Biochemist: The target is a 1,4-beta-xylanase from Bacillota: MPYLFVHFREKATPDGEQVYFGLSRDAFHWEQVNGGRPVLWAYYGDKGVRDHTVTRSADGKKFYILSTDLSLCYGMRSQYHGSWDEIGRKGSHFLSLWESEDLVHWTEQRLIPVGTERLGCCWAPDILAEKDGSFLLHWSSPVVDDDYAKKRIFCRRTRDFANFRRADAEFSFPYGFKHGTILKITDEEYERIHSFDFAAEEQGSPC

The starting nanobody, numbered sequentially along its chain, is: EVQLVESGGGVVQPGGSLRLSCVASRITISNTVMAWYRQTPGNQRDWLATIQRKPFINYADSVKGRFTVSRDNAKNTVYLQMNSLRPEDTALYYCRDMQTGYWGQGTLVTVSS

Computed backbone of the complex, before any changes:
């Protein structure tokens, strides 16, 4: 089963923070796509994208790329004055979205408004596709409440990326959850994890 | 140099309506993503609405159903139709070109309680 890697590069040039593809047949040996040049470009917002996630729709007919809207190339010296603190406080309230039915023909970049006046930057997005055709988007933002000291997870539900419902209050995230990936699992997998004594298994580990 | 000039602000009673205009020069609004923001004193600018080149339009929850963004390409102008205005809508309203990052000068909307 072949693999697609959707990634960005950290370079001080406009092409660095864009969408790149890699292909592999075995997940160990990778080929560049488009001669190692970007396959998608962010023309709006910060004009750079990072932290790409890619998913299929629940019916398998569409593909989505969702990304952090951030350009260190353009923004670091100008609107952020060389300051990661300013990036955290004043960074983009949008995520960037591309859609495709075939992985080669993509829509224009869409700016997806997820932030609020209470949030700083909106970073490290992910998407969970639901069986009913909806999506749960989540990302990390620092908040005004603690002077942007710590990032927390925020959520939106949508079917079309035009109409959103806030999902933050629908979720109970224990303290310490910062960002990550949500995987749908079976009831058997749930019970296996829930009943497993990971502390006893780690005592058997050579590490 | 890109210029964005907002107009149509004023004083209105709660429940009233206003239509804001943003006239652009040195850019073509049909070739970019345009947005409306507002700002109250001491706060950052709050995003309200985005209109993209394709028919994608997004609204902030606080204004959805009350505000409508549109454009007239022949006049190179973006509009914000504001209905059912509330005192909390009192702010300085800006348009922004999301490709260049330029802001307009703003137009003041006051909703008297």
């Amino acid at each position: 089963m072949p693999y697609l890697f959707v990634h960005f590069r950290e370079k001080a040039t406009p092409d660095g923070e864009q969408v790149y593809f890699g292909l592999s047949r075995d997940a160990f040996h990778w080929e560049q796509v488009n001669g190692g040049r970007p396959v998608l470009w962010a023309y709006y917002g910060d004009k750079g994208v990072r932290d790409h996630t890619v998913t299929r729709s629940a019916d398998g007919k569409k593909f989505y790329i969702l990304s952090t809207d951030l350009s260190l190339c353009y923004g670091m010296r100008s609107q952020y004055h060389g300051s990661w603190d300013e990036i955290g406080r004043k960074g983009s309230h949008f995520l960037s979205l591309w859609e495709s039915e075939d992985l080669v023909h993509w829509t224009e970049q869409r700016l997806i408004p997820v932030g609020t006046e209470r949030l700083g930057c909106c970073w490290a997005p992910d998407i969970l596709a639901e069986k009913d055709g909806s999506f749960l988007l989540h990302w990390s933002s620092p908040v005004v409440d603690d002077d942007y000291a710590k990032k927390r997870i925020f959520c939106r539900r949508t079917r079309d990326f035009a109409n959103f419902r806030r999902a933050d209050a629908e979720f109970s995230f224990p303290y310490g959850f910062k960002h990550g990936t949500i995987l749908k699992i079976t009831d058997e997998e749930y019970e296996r994890i829930h009943s497993f004594d990971f502390a006893a298994e780690e005592q058997g580990s050579p590490c | 140099e890109v210029q964005l000039v907002e107009s149509g602000g004023g004083v209105v009673q709660p429940g009233g309506s206003l239509r804001l205009s943003c006239v652009a020069s040195r850019i073509t609004i049909s070739n970019t993503v345009m947005a409306w923001y507002r700002q109250t004193p001491g706060n950052q600018r709050d995003w309200l609405a985005t209109i993209q080149r394709k028919p994608f339009i997004n609204y902030a929850d606080s204004v959805k159903g009350r505000f409508t963004v549109s454009r007239d390409n022949a006049k190179n102008t973006v509009y914000l139709q504001m209905n059912s205005l509330r005192p909390e809508d009192t702010a300085l309203y800006y348009c922004r070109d999301m490709q260049t990052g330029y802001w307009g000068q703003g137009t003041l909307v006051t909703v008297s309680s």

Structural biologist: All the structures and binding outcomes here are computed, not measured.

Biochemist: What does T32V do in the binder's CDR1?

Structural biologist: It is predicted to be strongly deleterious. Thr32 only grazes the target's Tyr44, yet with valine no reliable complex emerges. So slight a contact doesn't explain the loss.

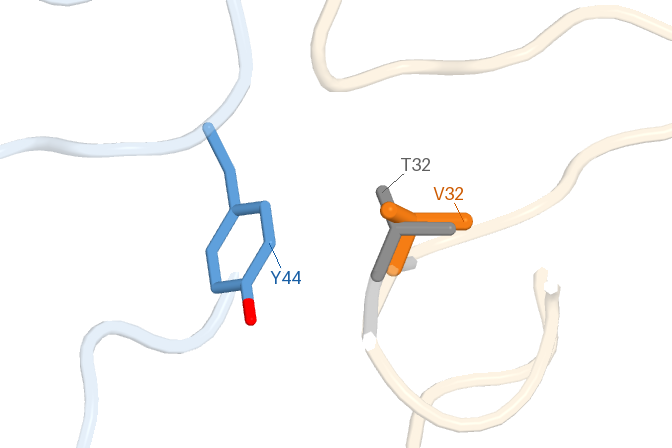
T32V beside target Tyr44, with the old side chain gray, the new one orange and target residues blue. The close-ups each come from a single predicted structure, whose polar contacts are dashed; the discussion ignores those that don't recur across predictions.

Biochemist: What about Q52R and R53W in CDR2, with Q99L in CDR3?

Structural biologist: Predicted binding is much weaker. In the parent, Gln52 hydrogen-bonds to the backbone of target Gln109 and Leu111, Arg53 forms a salt bridge with target Glu108, and Gln99 rests on target Tyr44. The variant has no dependable placement, and any of these changes could be responsible.

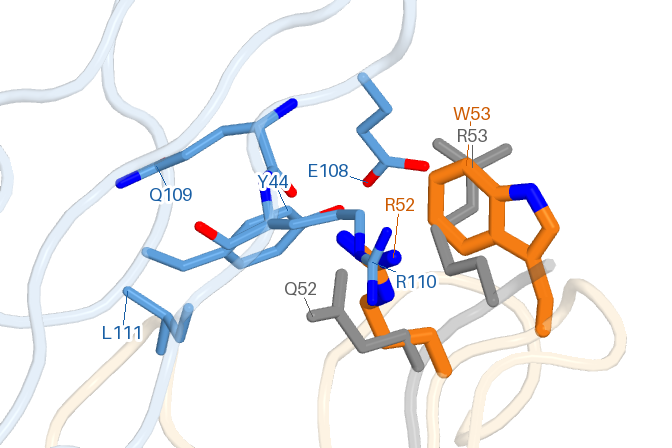
Q52R and R53W overlaid on the parent's pose, near target Glu108, Gln109, Arg110 and Leu111.

Biochemist: And F56Q in CDR2?

Structural biologist: It underperforms badly in silico. Phe56 lies against the target's Arg110, while glutamine yields no convincing complex. The arginine probably favors a flat aromatic partner.

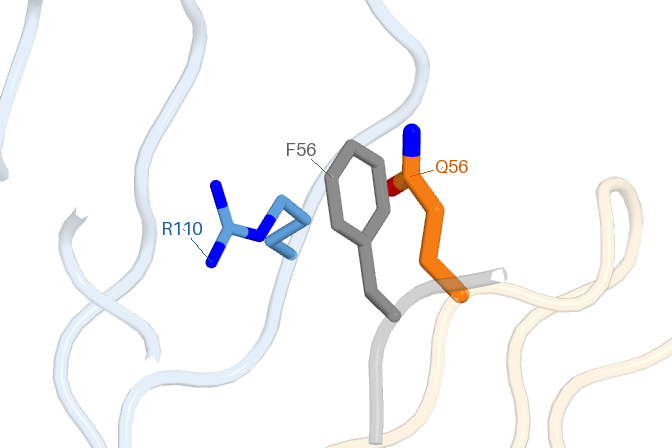
F56Q beside target Arg110.

Biochemist: How does F56K fare with I57M?

Structural biologist: The pair is predicted to diminish binding sharply, leaving the pose uncertain. Ile57 only brushes target Ala162. Lysine removes the ring and brings a positive charge toward target Arg110, so it is the likelier cause.

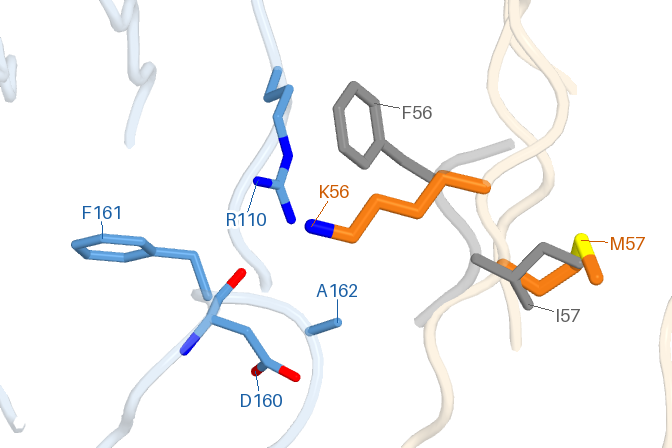
F56K and I57M overlaid on the parent's pose, near target Arg110, Phe161 and Ala162.

Biochemist: What happens with Q99W alone?

Structural biologist: Predicted binding is far weaker. Gln99 packs against target Tyr44 and hydrogen-bonds through its backbone to target Lys47. Tryptophan gives no trustworthy pose, perhaps because its rigid bulk fits poorly there.

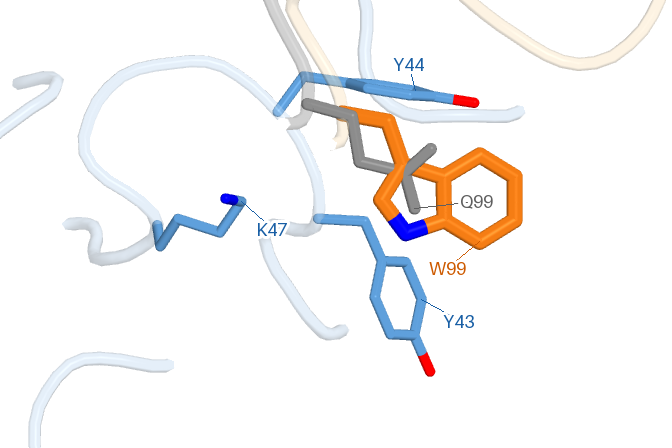
Q99W among target Tyr43, Tyr44 and Lys47.

Biochemist: And N58Y in CDR2?

Structural biologist: It is predicted to be beneficial. Asn58 touches target Pro113 and bonds to the backbone of Phe161 and Ala162. Tyr58 keeps the Pro113 contact and the Phe161 bond, packs against Ala162 and Phe164, and hydrogen-bonds to Arg110. The ring seems to fill a hydrophobic patch while retaining polar partners.

Elsewhere, the binder's Phe56 reaches target Ala162 and its Asp61 forms a salt bridge with target Arg166, though its Gln52 loses the bond to Gln109. This variant becomes the parent.

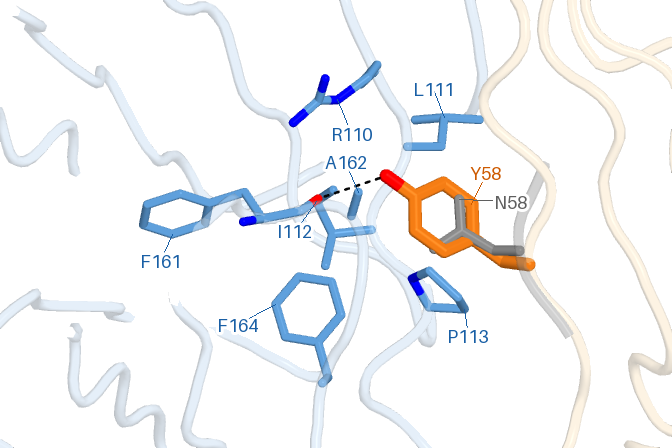
N58Y among target Arg110, Pro113, Phe161, Ala162 and Phe164.

Biochemist: What do K54N and Y58R do to that parent?

Structural biologist: They are predicted to be highly deleterious, and the binder has no clear placement. Lys54 hardly meets target Glu108, so suspicion falls on Arg58, which gives up the ring's packing and may repel target Arg110.

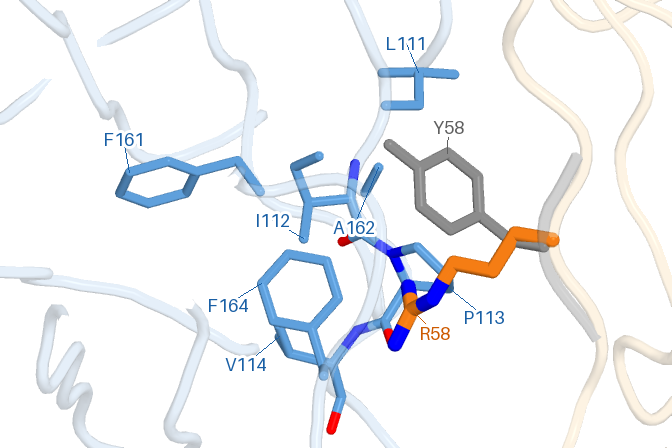
Y58R overlaid on the parent's pose, near target Pro113, Phe161, Ala162 and Phe164.

Biochemist: What about M98Y in CDR3?

Structural biologist: It is predicted to diminish binding greatly. Met98 nestles against target Phe94 and Leu111, and its backbone pairs with that of target Gly45. Tyrosine gives no reliable complex, possibly because its shape or hydroxyl suits this greasy site poorly.

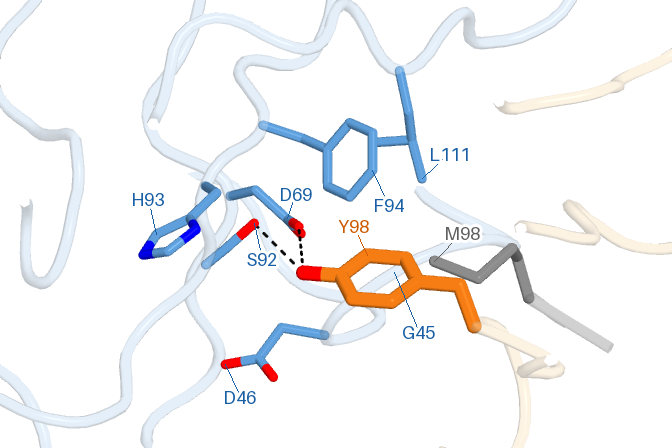
M98Y near target Gly45, Phe94 and Leu111.

Biochemist: And T32I with F56E?

Structural biologist: Predicted binding is much weaker, with no settled pose. Glutamate might be expected to pair with target Arg110, but it sacrifices the ring's packing on that residue and Ala162. Isoleucine could also be at fault, since the similar valine is poorly tolerated at binder position 32.

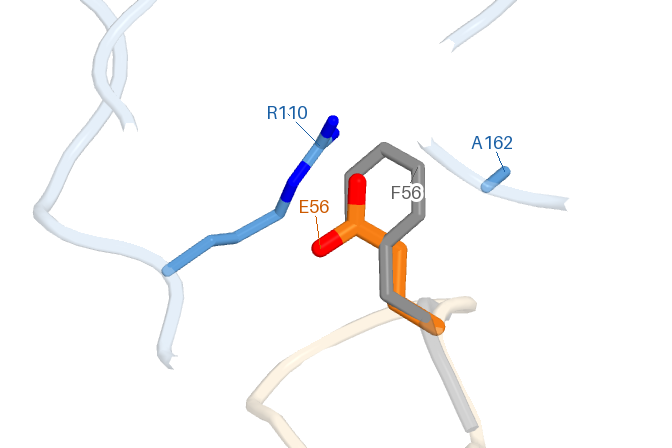
F56E overlaid on the parent's pose, beside target Arg110 and Ala162.

Biochemist: How about K54E with F56Y?

Structural biologist: This variant outperforms the parent in silico. Tyr56 preserves the packing on target Arg110 and Ala162 and adds a hydrogen bond to Arg110, while Glu54 makes no lasting contact. The binder's Arg53 trades its salt bridge with target Glu108 for a backbone bond and sits near the like-charged Arg110. Tyrosine is the plausible contributor, though it isn't isolated. Both changes carry forward.

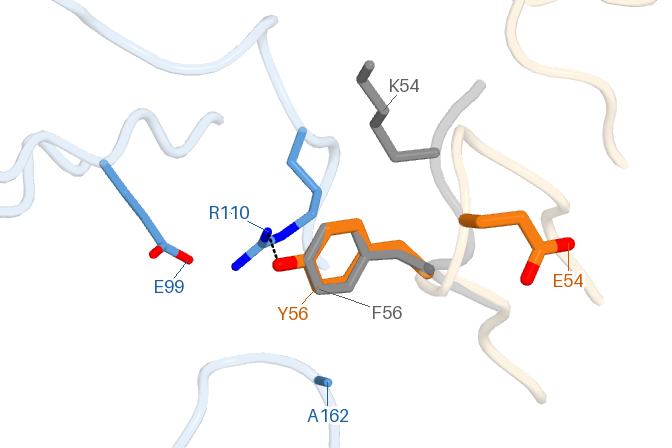
F56Y and K54E with target Glu99, Arg110 and Ala162.

Biochemist: What comes of V33I in CDR1 with Q99R?

Structural biologist: Together they are predicted to boost binding. Ile33 keeps valine's contact with target Tyr44, and its extra carbon extends the packing to Leu111. Arg99 retains glutamine's contacts and also reaches target Tyr43. The broader packing may outweigh what is lost, including Tyr56's hydrogen bond to target Arg110. Both changes join the parent.

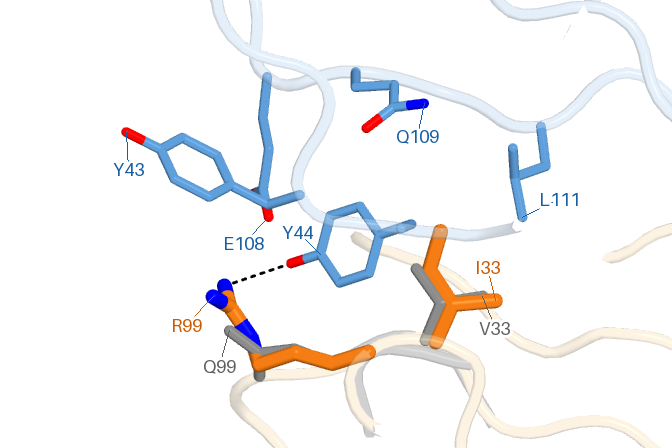
Q99R and V33I near target Tyr43, Tyr44 and Leu111.

Biochemist: And I33Y with Y58R?

Structural biologist: They underperform by a wide margin in silico, with no credible pose. Tyr33 may crowd target Tyr44 and Leu111, where isoleucine fits, and Arg58 again removes the ring from target Pro113 and Phe164.

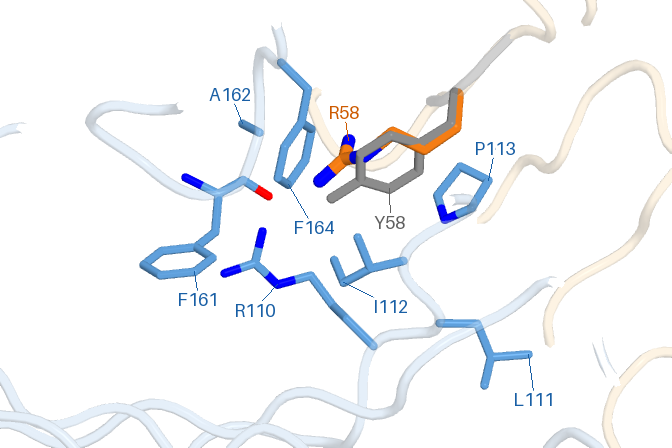
Y58R overlaid on the parent's pose, near target Arg110, Pro113 and Phe164.

Biochemist: What about Q52F with T100Y in CDR3?

Structural biologist: Predicted binding is far weaker, and the complex is poorly defined. Phenylalanine cannot replace Gln52's hydrogen bond to the backbone of target Leu111. Thr100 only skims target Lys47, but added bulk there could matter too.

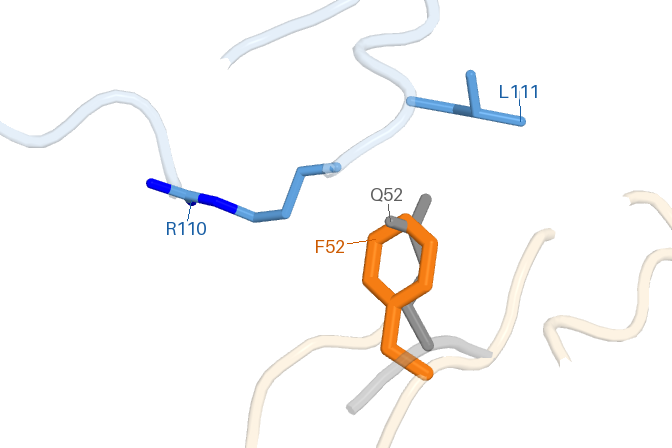
Q52F overlaid on the parent's pose, beside target Arg110 and Leu111.

Biochemist: How does N31S in CDR1 fare with R99Y?

Structural biologist: The combination is predicted to be strongly deleterious. Ser31, like asparagine, only grazes target Tyr44. Tyr99 gives up arginine's contacts with target Tyr43, Tyr44 and Lys47, instead touching Gly45 and hydrogen-bonding to the target's Asp46. Binder Arg53 leaves target Thr107 and regains its Glu108 salt bridge. The new polar contacts apparently don't repay the lost ones.

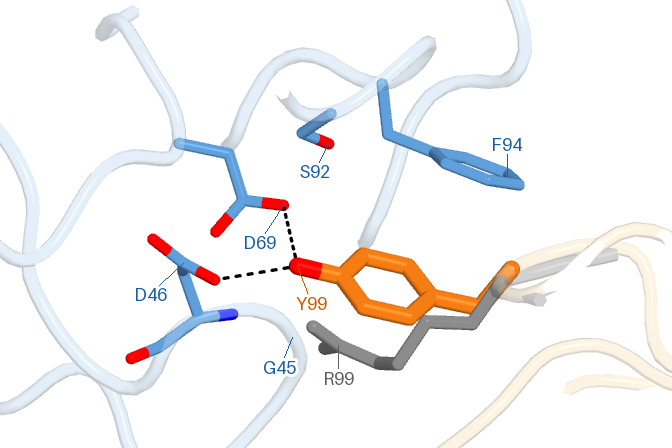
R99Y with the parent overlaid on the variant's pose, near target Gly45, Asp46 and Phe94.

Biochemist: And I33V, Y58F and M98W together?

Structural biologist: They are predicted to diminish binding severely, leaving no reliable pose. Valine shortens the reach toward target Leu111, phenylalanine lacks the hydroxyl for bonding to target Arg110, and tryptophan may overfill methionine's place by target Phe94. Their effects can't be separated.

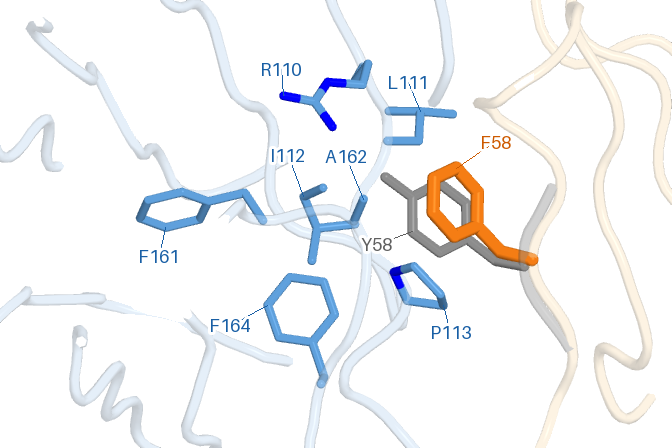
Y58F overlaid on the parent's pose, near target Arg110, Pro113 and Phe164.

Biochemist: What about T32D with M98F and G101N?

Structural biologist: Predicted binding is stronger. Asp32 packs against target Tyr44, which threonine only brushes. Phe98 keeps methionine's contacts with target Gly45, Phe94 and Leu111 and adds Tyr44. In CDR3, Asn101 hydrogen-bonds to the Gly45 backbone, where glycine has no steady contact. No change earns sole credit, but a ring is tolerated at 98 here, hinting that tyrosine's hydroxyl is the earlier problem. All three carry forward.

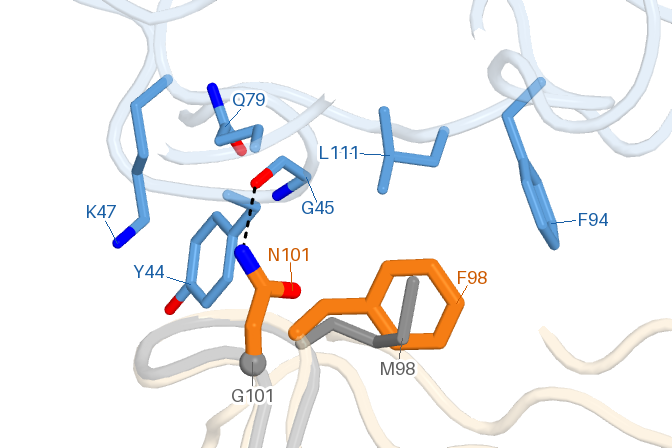
M98F and G101N near target Tyr44, Gly45, Phe94 and Leu111.

Biochemist: And Q52P, Y58F and F98Y?

Structural biologist: That variant falls far below the parent in silico, without a dependable pose. Proline cannot make Gln52's bond to target Leu111, Phe58 lacks the hydroxyl for target Arg110, and Tyr98 puts one beside the hydrophobic target Phe94. Each could contribute.

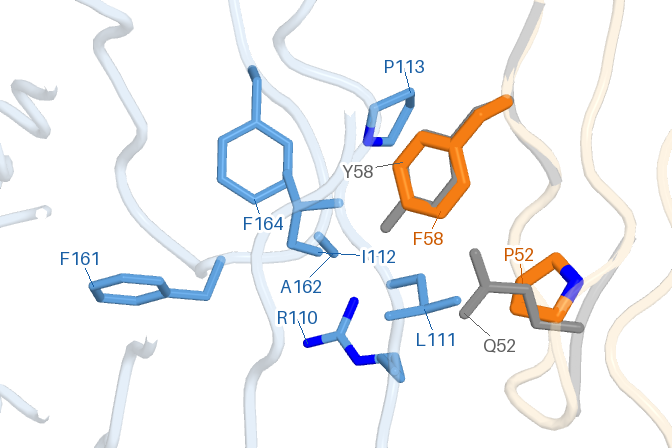
Y58F and Q52P overlaid on the parent's pose, near target Arg110, Leu111 and Pro113.

Biochemist: Which design is best overall?

Structural biologist: The one carrying T32D, V33I, K54E, F56Y, N58Y, M98F, Q99R and G101N. Its interface is confidently modelled, and its predicted binding is much stronger than the starting nanobody's: EVQLVESGGGVVQPGGSLRLSCVASRITISNDIMAWYRQTPGNQRDWLATIQREPYIYYADSVKGRFTVSRDNAKNTVYLQMNSLRPEDTALYYCRDFRTNYWGQGTLVTVSS

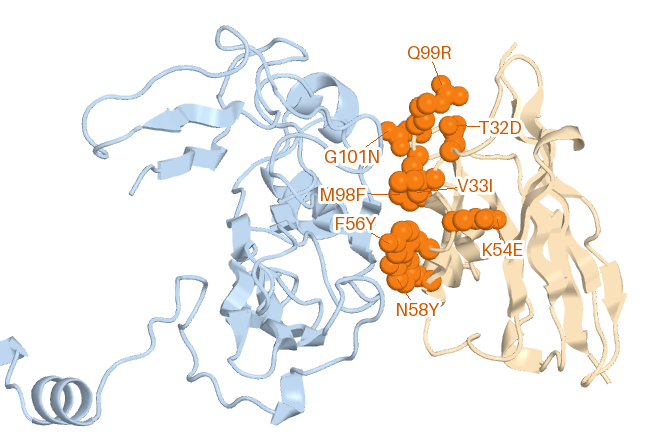
The whole final complex, with the target pale blue, the binder pale orange and side chains that differ from the start as orange spheres.

Biochemist: What does this target want from a binder?

Structural biologist: The predictions favor aromatic packing backed by hydrogen bonds. Tyrosine at binder position 58 has the clearest support, covering target Pro113 and Phe164 and bonding to Arg110. Position 56 favors a ring against that arginine. Around target Tyr44, Phe94 and Leu111, the preference is for hydrophobic Ile33 and Phe98, flanked by Asp32 and the long, flexible Arg99.

The best model also retains binder Trp47 against target Phe94 and Pro113, uses Gln52 and Asn101 to bond to the target's backbone, and pairs Asp61 with target Arg166.

Single changes argue against valine at 32, glutamine at 56, tyrosine at 98 and tryptophan at 99. Combined changes suggest, less firmly, keeping Gln52 and avoiding charged side chains at 56, arginine or phenylalanine at 58, and tyrosine at 33 or 99.